# Fitting a minibinder to a 4Fe-4S Mo/W bis-MGD-type protein

The site poses a problem of mixed chemistry: serine hydroxyls and backbone groups lie among hydrophobic and charged side chains, and covering a polar group generally costs energy unless it finds a new partner. The target is a 4Fe-4S Mo/W bis-MGD-type domain-containing protein from Thermodesulfobacteriota, possibly a single domain of it.

Target sequence: MIKKELTCVICPNGCPLEVTLEEGTPPVIKEVSGHTCKKGPAWVEQELINPVRTIASSILVDGGDFPLVSVRTDSAIPLGSIPNVMKAIKATRVKAPVKIGEVLIQKPADTSCNIIATRNVHIGS

Starting minibinder, 93 residues: MKEIVKKIYELLKKNGYYIVYFNEYELEYSSEESDKILELALKKDDYILHFERKDKKEPFVLNVDIDGEIQIEQAENGKYKELSQKELEKYLQ

Co-folded model of the target and the binder:
Amino acid sequence: MIKKELTCVICPNGCPLEVTLEEGTPPVIKEVSGHTCKKGPAWVEQELINPVRTIASSILVDGGDFPLVSVRTDSAIPLGSIPNVMKAIKATRVKAPVKIGEVLIQKPADTSCNIIATRNVHIGS
Amino acid sequence: MKEIVKKIYELLKKNGYYIVYFNEYELEYSSEESDKILELALKKDDYILHFERKDKKEPFVLNVDIDGEIQIEQAENGKYKELSQKELEKYLQ
Repeated sequence: MIKKELTCVICPNGCPLEVTLEEGTPPVIKEVSGHTCKKGPAWVEQELINPVRTIASSILVDGGDFPLVSVRTDSAIPLGSIPNVMKAIKATRVKAPVKIGEVLIQKPADTSCNIIATRNVHIGS
Repeated sequence: MKEIVKKIYELLKKNGYYIVYFNEYELEYSSEESDKILELALKKDDYILHFERKDKKEPFVLNVDIDGEIQIEQAENGKYKELSQKELEKYLQ
């Protein structure tokens, strides 16, 4: 049994949490205390067992009025997937025009997310 | 970290650059708006800023990721390139 302290980031309260768990892969959460809402324990489970993040980056654009397009993941991805997703993003080149919301990469690095454009890039002169 | 971003911003501003994009918002060429947008960006954990001169030559992207790493990005001759702060200073000389 191991006790860990975390600060919940679900809301501005920043509840100081104490978590009792058994070590393992994945760890087994036995108790969470210090939370003021139901979302605290769920957040602890996600963060300790399978932390996820969204990311933003840039993709090369040929023939555009700007040479890069900003992109993001359309859902959170496992923290461990980020390096391979970034590799896929940096290996990708698209042609103008690029429309905001357009899917530029489907399921990069075997994730379930898409990489979508967050800016319009028009055809350049 | 915030001080490094501010220095990069001031260098670009001095060389005629405006922030024309902040995450999902397109912006006009305005030094006053660029200053306000920088202050908003510095309050976030991660952000992307696009910099452009009115002549549209040599645009840059400033990407600050969630790990606090700063990337000054450009495309030169159709190829992705990253610059350090010192390399940017030499480039704009």

All structures and binding effects here are computed predictions, not laboratory measurements. Each round makes replacements in the template, the best design so far, and is judged against it.

## Round 1

With Glu26 to Phe and Glu73 to Ile, interaction with the target is predicted to be disfavoured. No reliable pose emerges. Glu26 only grazes target Asn120, but Glu73 hydrogen-bonds to target Ser58, which an isoleucine side chain cannot do. The template stays.

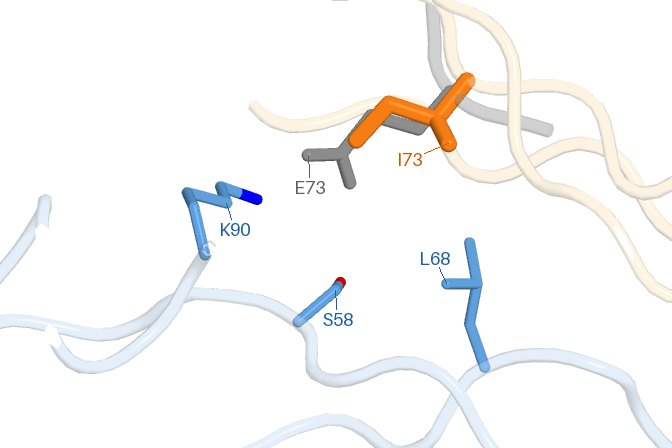
Glu73 to Ile, overlaid on the template's pose, with the old side chain gray, the new orange, and target Ser58, Leu68 and Lys90 blue. Only one of the repeated predictions is pictured each time, with dashes for its possible hydrogen bonds; a bond that most other predictions lack is treated as absent in the text.

## Round 2

Checked in silico, Glu52 to Gln looks like a large upgrade. The glutamate hardly reaches target Asp65 and Phe66; glutamine hydrogen-bonds to the former's backbone and rests against the latter. A neutral amide probably suits this acidic neighbour better. Binder Tyr21 also moves its hydrogen bond from the backbone of target Thr118 to that of Asn120. Gln52 enters the template.

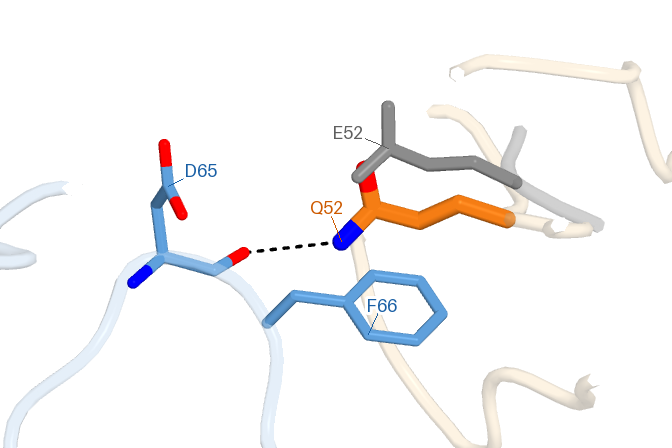
Glu52 to Gln, with target Asp65 and Phe66.

## Round 3

In this model, Glu24 to Asp, Asn63 to Ile and Tyr80 to Lys appear to leave the design far worse at binding. In the template, which stays, these positions respectively meet target Ile100, Ala56, and the patch of Ser58, Leu60 and Lys90. The variant cannot be placed reliably, leaving the cause open.

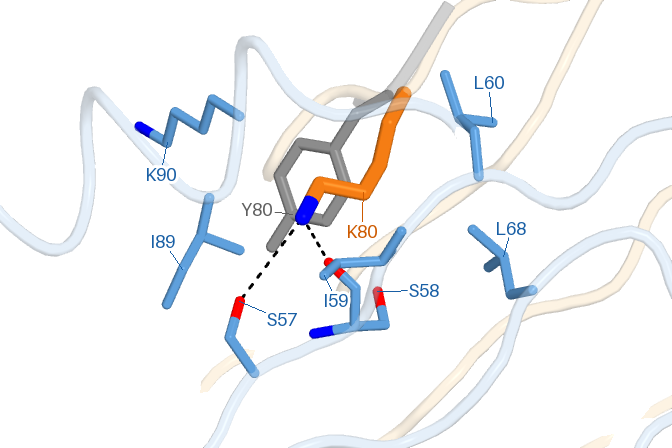
Tyr80 to Lys, near target Ser58, Leu60, Leu68 and Lys90.

## Round 4

Binding-wise, the variant with His50 to Phe, Ile66 to Glu and Tyr80 to Lys is predicted to be impaired. Glu66 gains a salt bridge to target Arg53, and Lys80 hydrogen-bonds to target Ser58. However, Phe50 loses histidine's hydrogen bond to target Arg119, and contacts with target Ile100, Asn120 and His122 lapse. The losses seem to dominate, and nothing is kept.

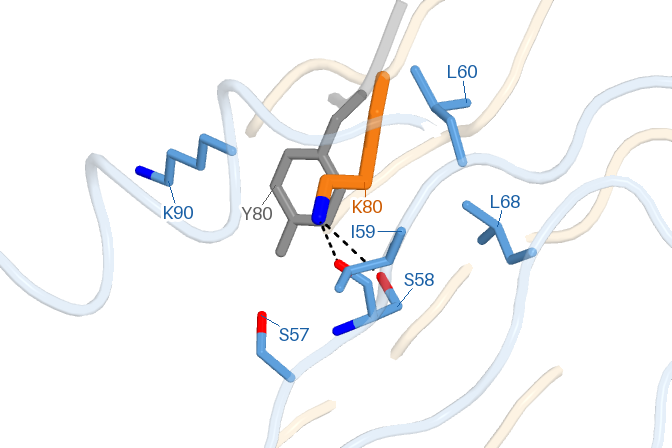
Tyr80 to Lys, near target Ser57, Ser58, Leu60 and Lys90.

## Round 5

Should His50 to Phe be adopted alone, the target is expected to be held far more weakly. No dependable pose results. His50 lies against target Phe66 and Arg119 and hydrogen-bonds to the arginine, so its polar ring probably supplies something phenylalanine lacks. Histidine stays.

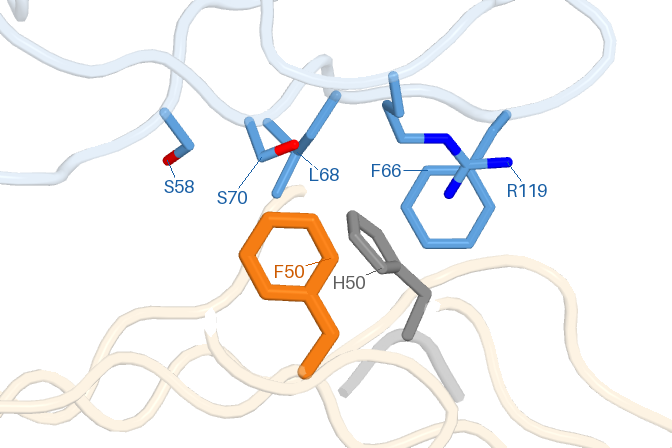
His50 to Phe, near target Phe66, Ser70 and Arg119.

## Round 6

Under His50 to Phe plus Asn63 to Ile, the modelled interaction is strongly disfavoured. The pose is uncertain, but neither new side chain can reproduce the hydrogen bonds to target Arg119 and the Ala56 backbone. Both are dropped.

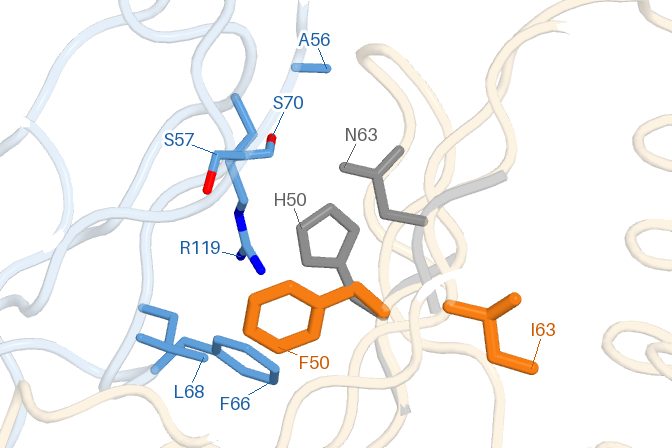
His50 to Phe and Asn63 to Ile, overlaid on the template's pose near target Ala56, Phe66 and Arg119.

## Round 7

Checked in silico, Ile48 to Met, Phe51 to Ile and Glu82 to Asp look like a large downgrade. The template, which stays, sets Ile48 against target Ser70 and salt-bridges Glu82 to target Lys90, while Phe51 merely brushes target Phe66. Altered shape or shorter reach may matter, but no trustworthy pose shows which.

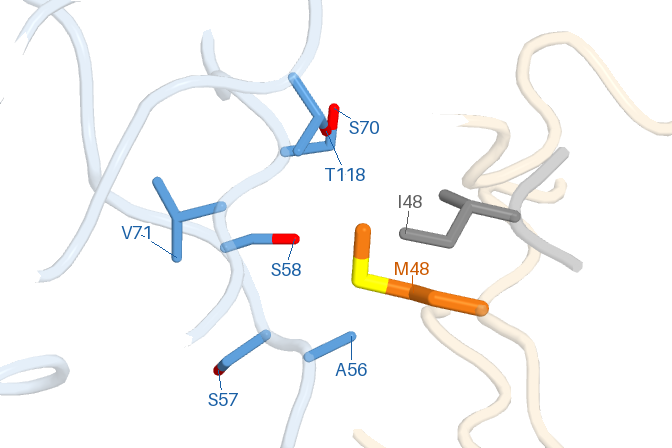
Ile48 to Met, near target Ser58, Ser70 and Thr118.

## Round 8

In this model, Pro59 to Ala with Ile66 to Glu appears to make binding much worse. Pro59 rests on target Phe66 and Pro67, whereas Ile66 has no lasting contact. The variant finds no clear pose, so contacts cannot explain the drop. Neither is kept.

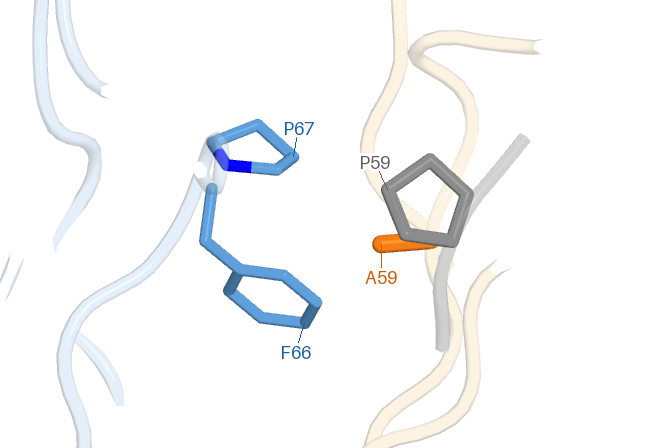
Pro59 to Ala, with target Phe66 and Pro67.

## Round 9

For Asn63 to Ile with Tyr91 to Phe, predicted binding is severely impaired. Ile63 lies against target Ala56 and Ser57 but forfeits asparagine's hydrogen bond to the Ala56 backbone, and binder Glu26 loses its bond to target His122. Binder position 91 makes no steady contact either way, though it could act through the fold. The template stands.

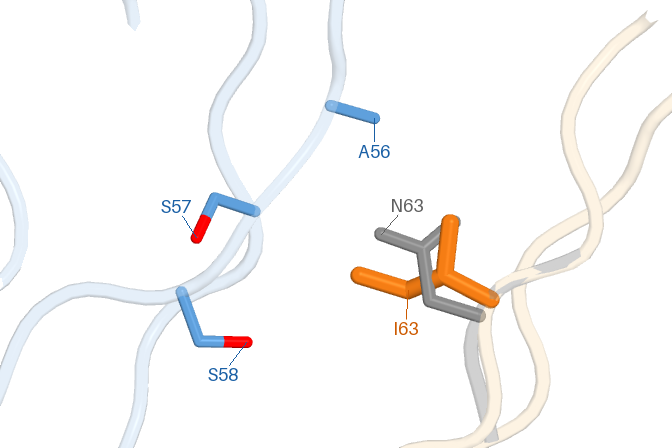
Asn63 to Ile, with target Ala56, Ser57 and Ser58.

## Round 10

Should Tyr21 to Gly and His50 to Phe be adopted, the predicted hold on the target is far weaker. No credible pose remains. Glycine removes the side chain that leans on target Arg119 and bonds to the Asn120 backbone, possibly compounding the loss of histidine. Neither carries forward.

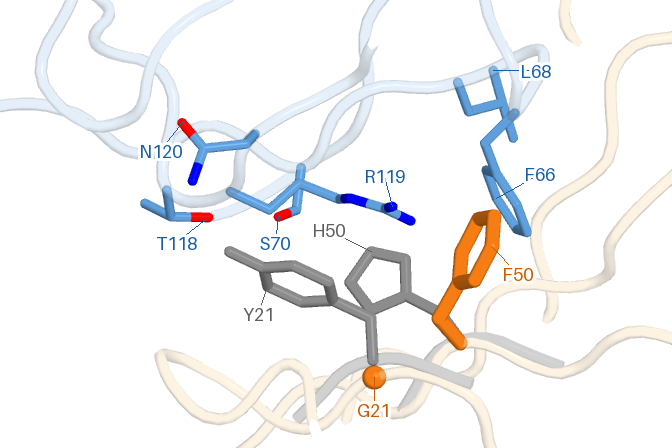
Tyr21 to Gly and His50 to Phe, overlaid on the template's pose near target Phe66, Arg119 and Asn120.

## Round 11

With Tyr21 to His and Glu73 to Thr, the computed interaction is heavily disfavoured. The pose is unresolved. The shorter side chains may fall short of their target partners: Asn120 for Tyr21, and Ser57 and Ser58 for Glu73. The template is unchanged.

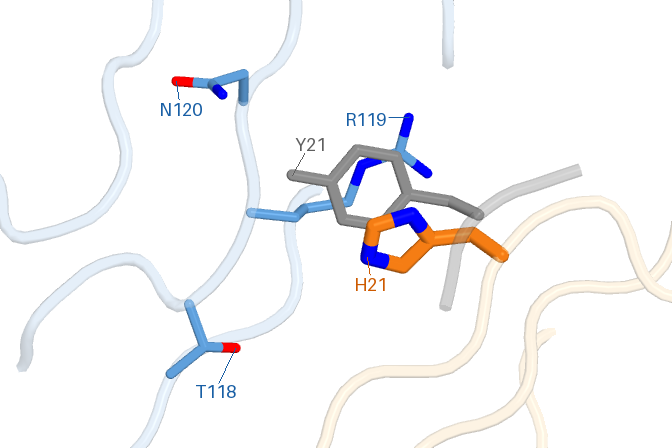
Tyr21 to His, with target Thr118, Arg119 and Asn120.

## Round 12

Checked in silico, Asn63 to Ile, Ile66 to Glu and Tyr80 to Lys look like an upgrade. Ile63 covers target Ala56 and Ser57, while binder Gln71 takes over hydrogen bonding to the Ala56 backbone. Lys80 gives up tyrosine's contact with target Lys90 but bonds to target Ser57 and the Ser58 backbone, lying along Leu60 and Leu68. Glu66 only skims target Thr54. Binder His50 gains a bond to target Ser70, and Glu82 loses its salt bridge.

All three enter the template, although each also appears in a losing combination. Compensation by Gln71 may be part of the difference.

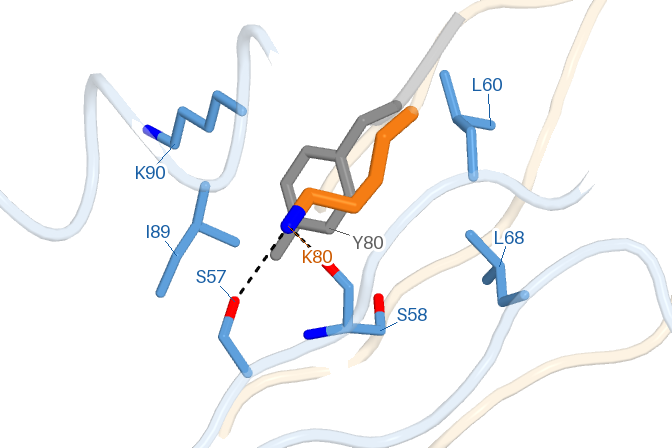
Tyr80 to Lys, near target Ser57, Ser58, Leu60 and Leu68.

## Round 13

In this model, Glu24 to Asp and His50 to Phe appear to leave the design worse at binding. The shorter Asp24 scarcely reaches target Ile100. Phe50 still meets target Phe66 and Arg119 but cannot hydrogen-bond to Ser70, again suggesting that packing alone is insufficient. Neither is retained.

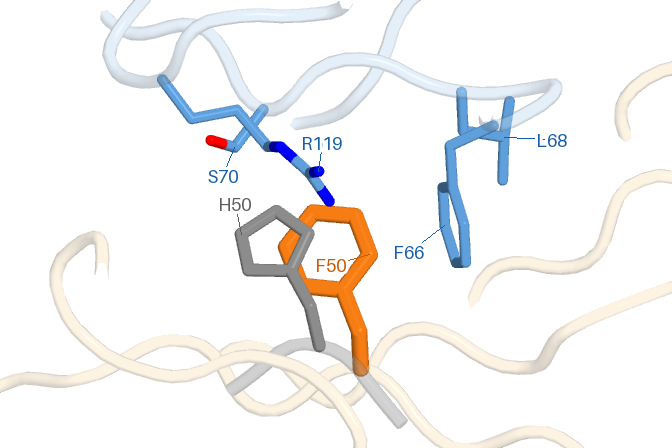
His50 to Phe, with target Phe66, Leu68, Ser70 and Arg119.

## Round 14

Binding-wise, the variant with Pro59 to Ala and Gln85 to Glu is predicted to be improved. Alanine preserves the contacts with target Phe66 and Pro67, and binder position 85 has no steady contact before or after. Binder Val20 now reaches target Phe66, Glu73 replaces Lys80 in bonding to target Ser57, and Tyr21 loses its bond to target Asn120. The benefit may be indirect; both replacements join the template.

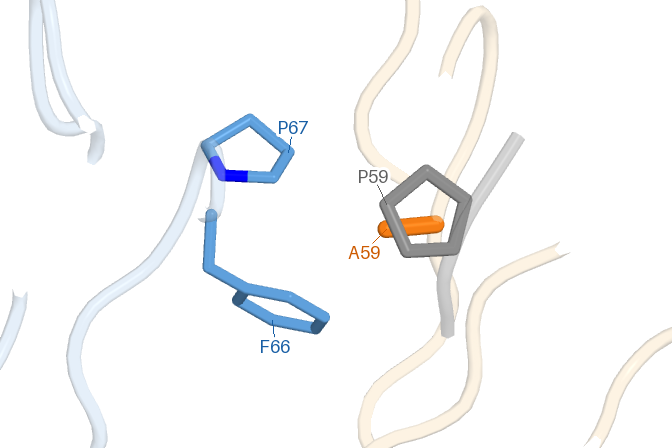
Pro59 to Ala, with target Phe66 and Pro67.

## Round 15

Should Glu24 to Trp and Glu73 to Asn be adopted, the target is expected to be held more weakly. Trp24 keeps the contact with target Ile100. Asn73 still bonds to target Ser58 but loses Ser57 and the Ser58 backbone, perhaps for lack of reach or charge. Both glutamates stay.

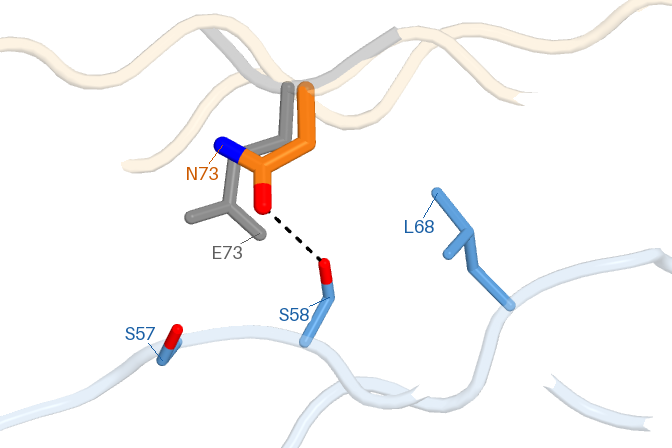
Glu73 to Asn, with target Ser57, Ser58 and Leu68.

## Round 16

Under Tyr25 to Glu and Glu82 to Tyr, the modelled interaction is favoured. Where Glu82 only brushes target Lys90, tyrosine settles against both Met86 and Lys90 on the target helix. Binder Tyr21 also regains its bond to the target Asn120 backbone. Binder position 25 has no steady contact either way, so the new ring is the likelier contributor, though it is not tested alone. Both are kept.

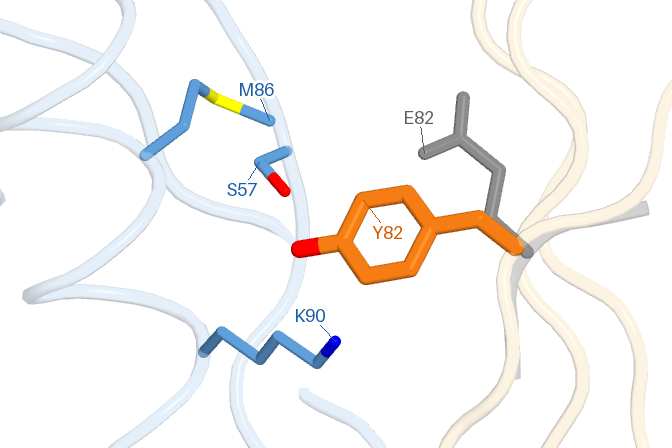
Glu82 to Tyr, with target Ser57, Met86 and Lys90.

## The resulting design

The best design overall carries Glu25, Gln52, Ala59, Ile63, Glu66, Lys80, Tyr82 and Glu85. It is predicted to bind far better than the start, with a confidently modelled interface.

Final sequence: MKEIVKKIYELLKKNGYYIVYFNEEELEYSSEESDKILELALKKDDYILHFQRKDKKEAFVLIVDEDGEIQIEQAENGKKKYLSEKELEKYLQ

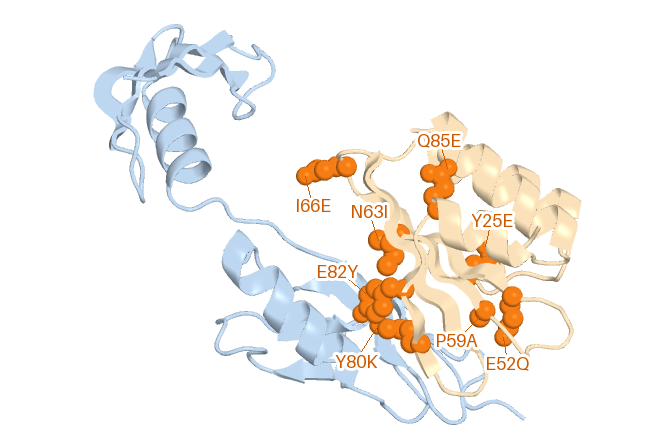
The final complex, with the target pale blue, the binder pale orange and side chains that differ from the start as orange spheres.

## What this target wants

The predictions favour a binder sheet that combines packing with well-placed hydrogen bonds. The clearest preferences, each tested alone, are a neutral amide at binder position 52, beside target Asp65 and Phe66, and histidine at 50, against target Phe66 and Arg119.

Combined replacements suggest keeping a long carboxylate at binder position 73 for target Ser57 and Ser58, tyrosine at 21 for target Arg119 and Asn120, and an aromatic ring at 82 for target Met86 and Lys90. Nonpolar binder residues at 48, 59 and 61 cover the target stretch from Phe66 to Ser70. Binder Ile63, Glu66 and Lys80 are favoured as a set, but not in the partial combinations tried.

The predictions argue against phenylalanine at binder position 50 and, less directly, against shortening 21 or 73 or leaving a target backbone group without its hydrogen-bond partner.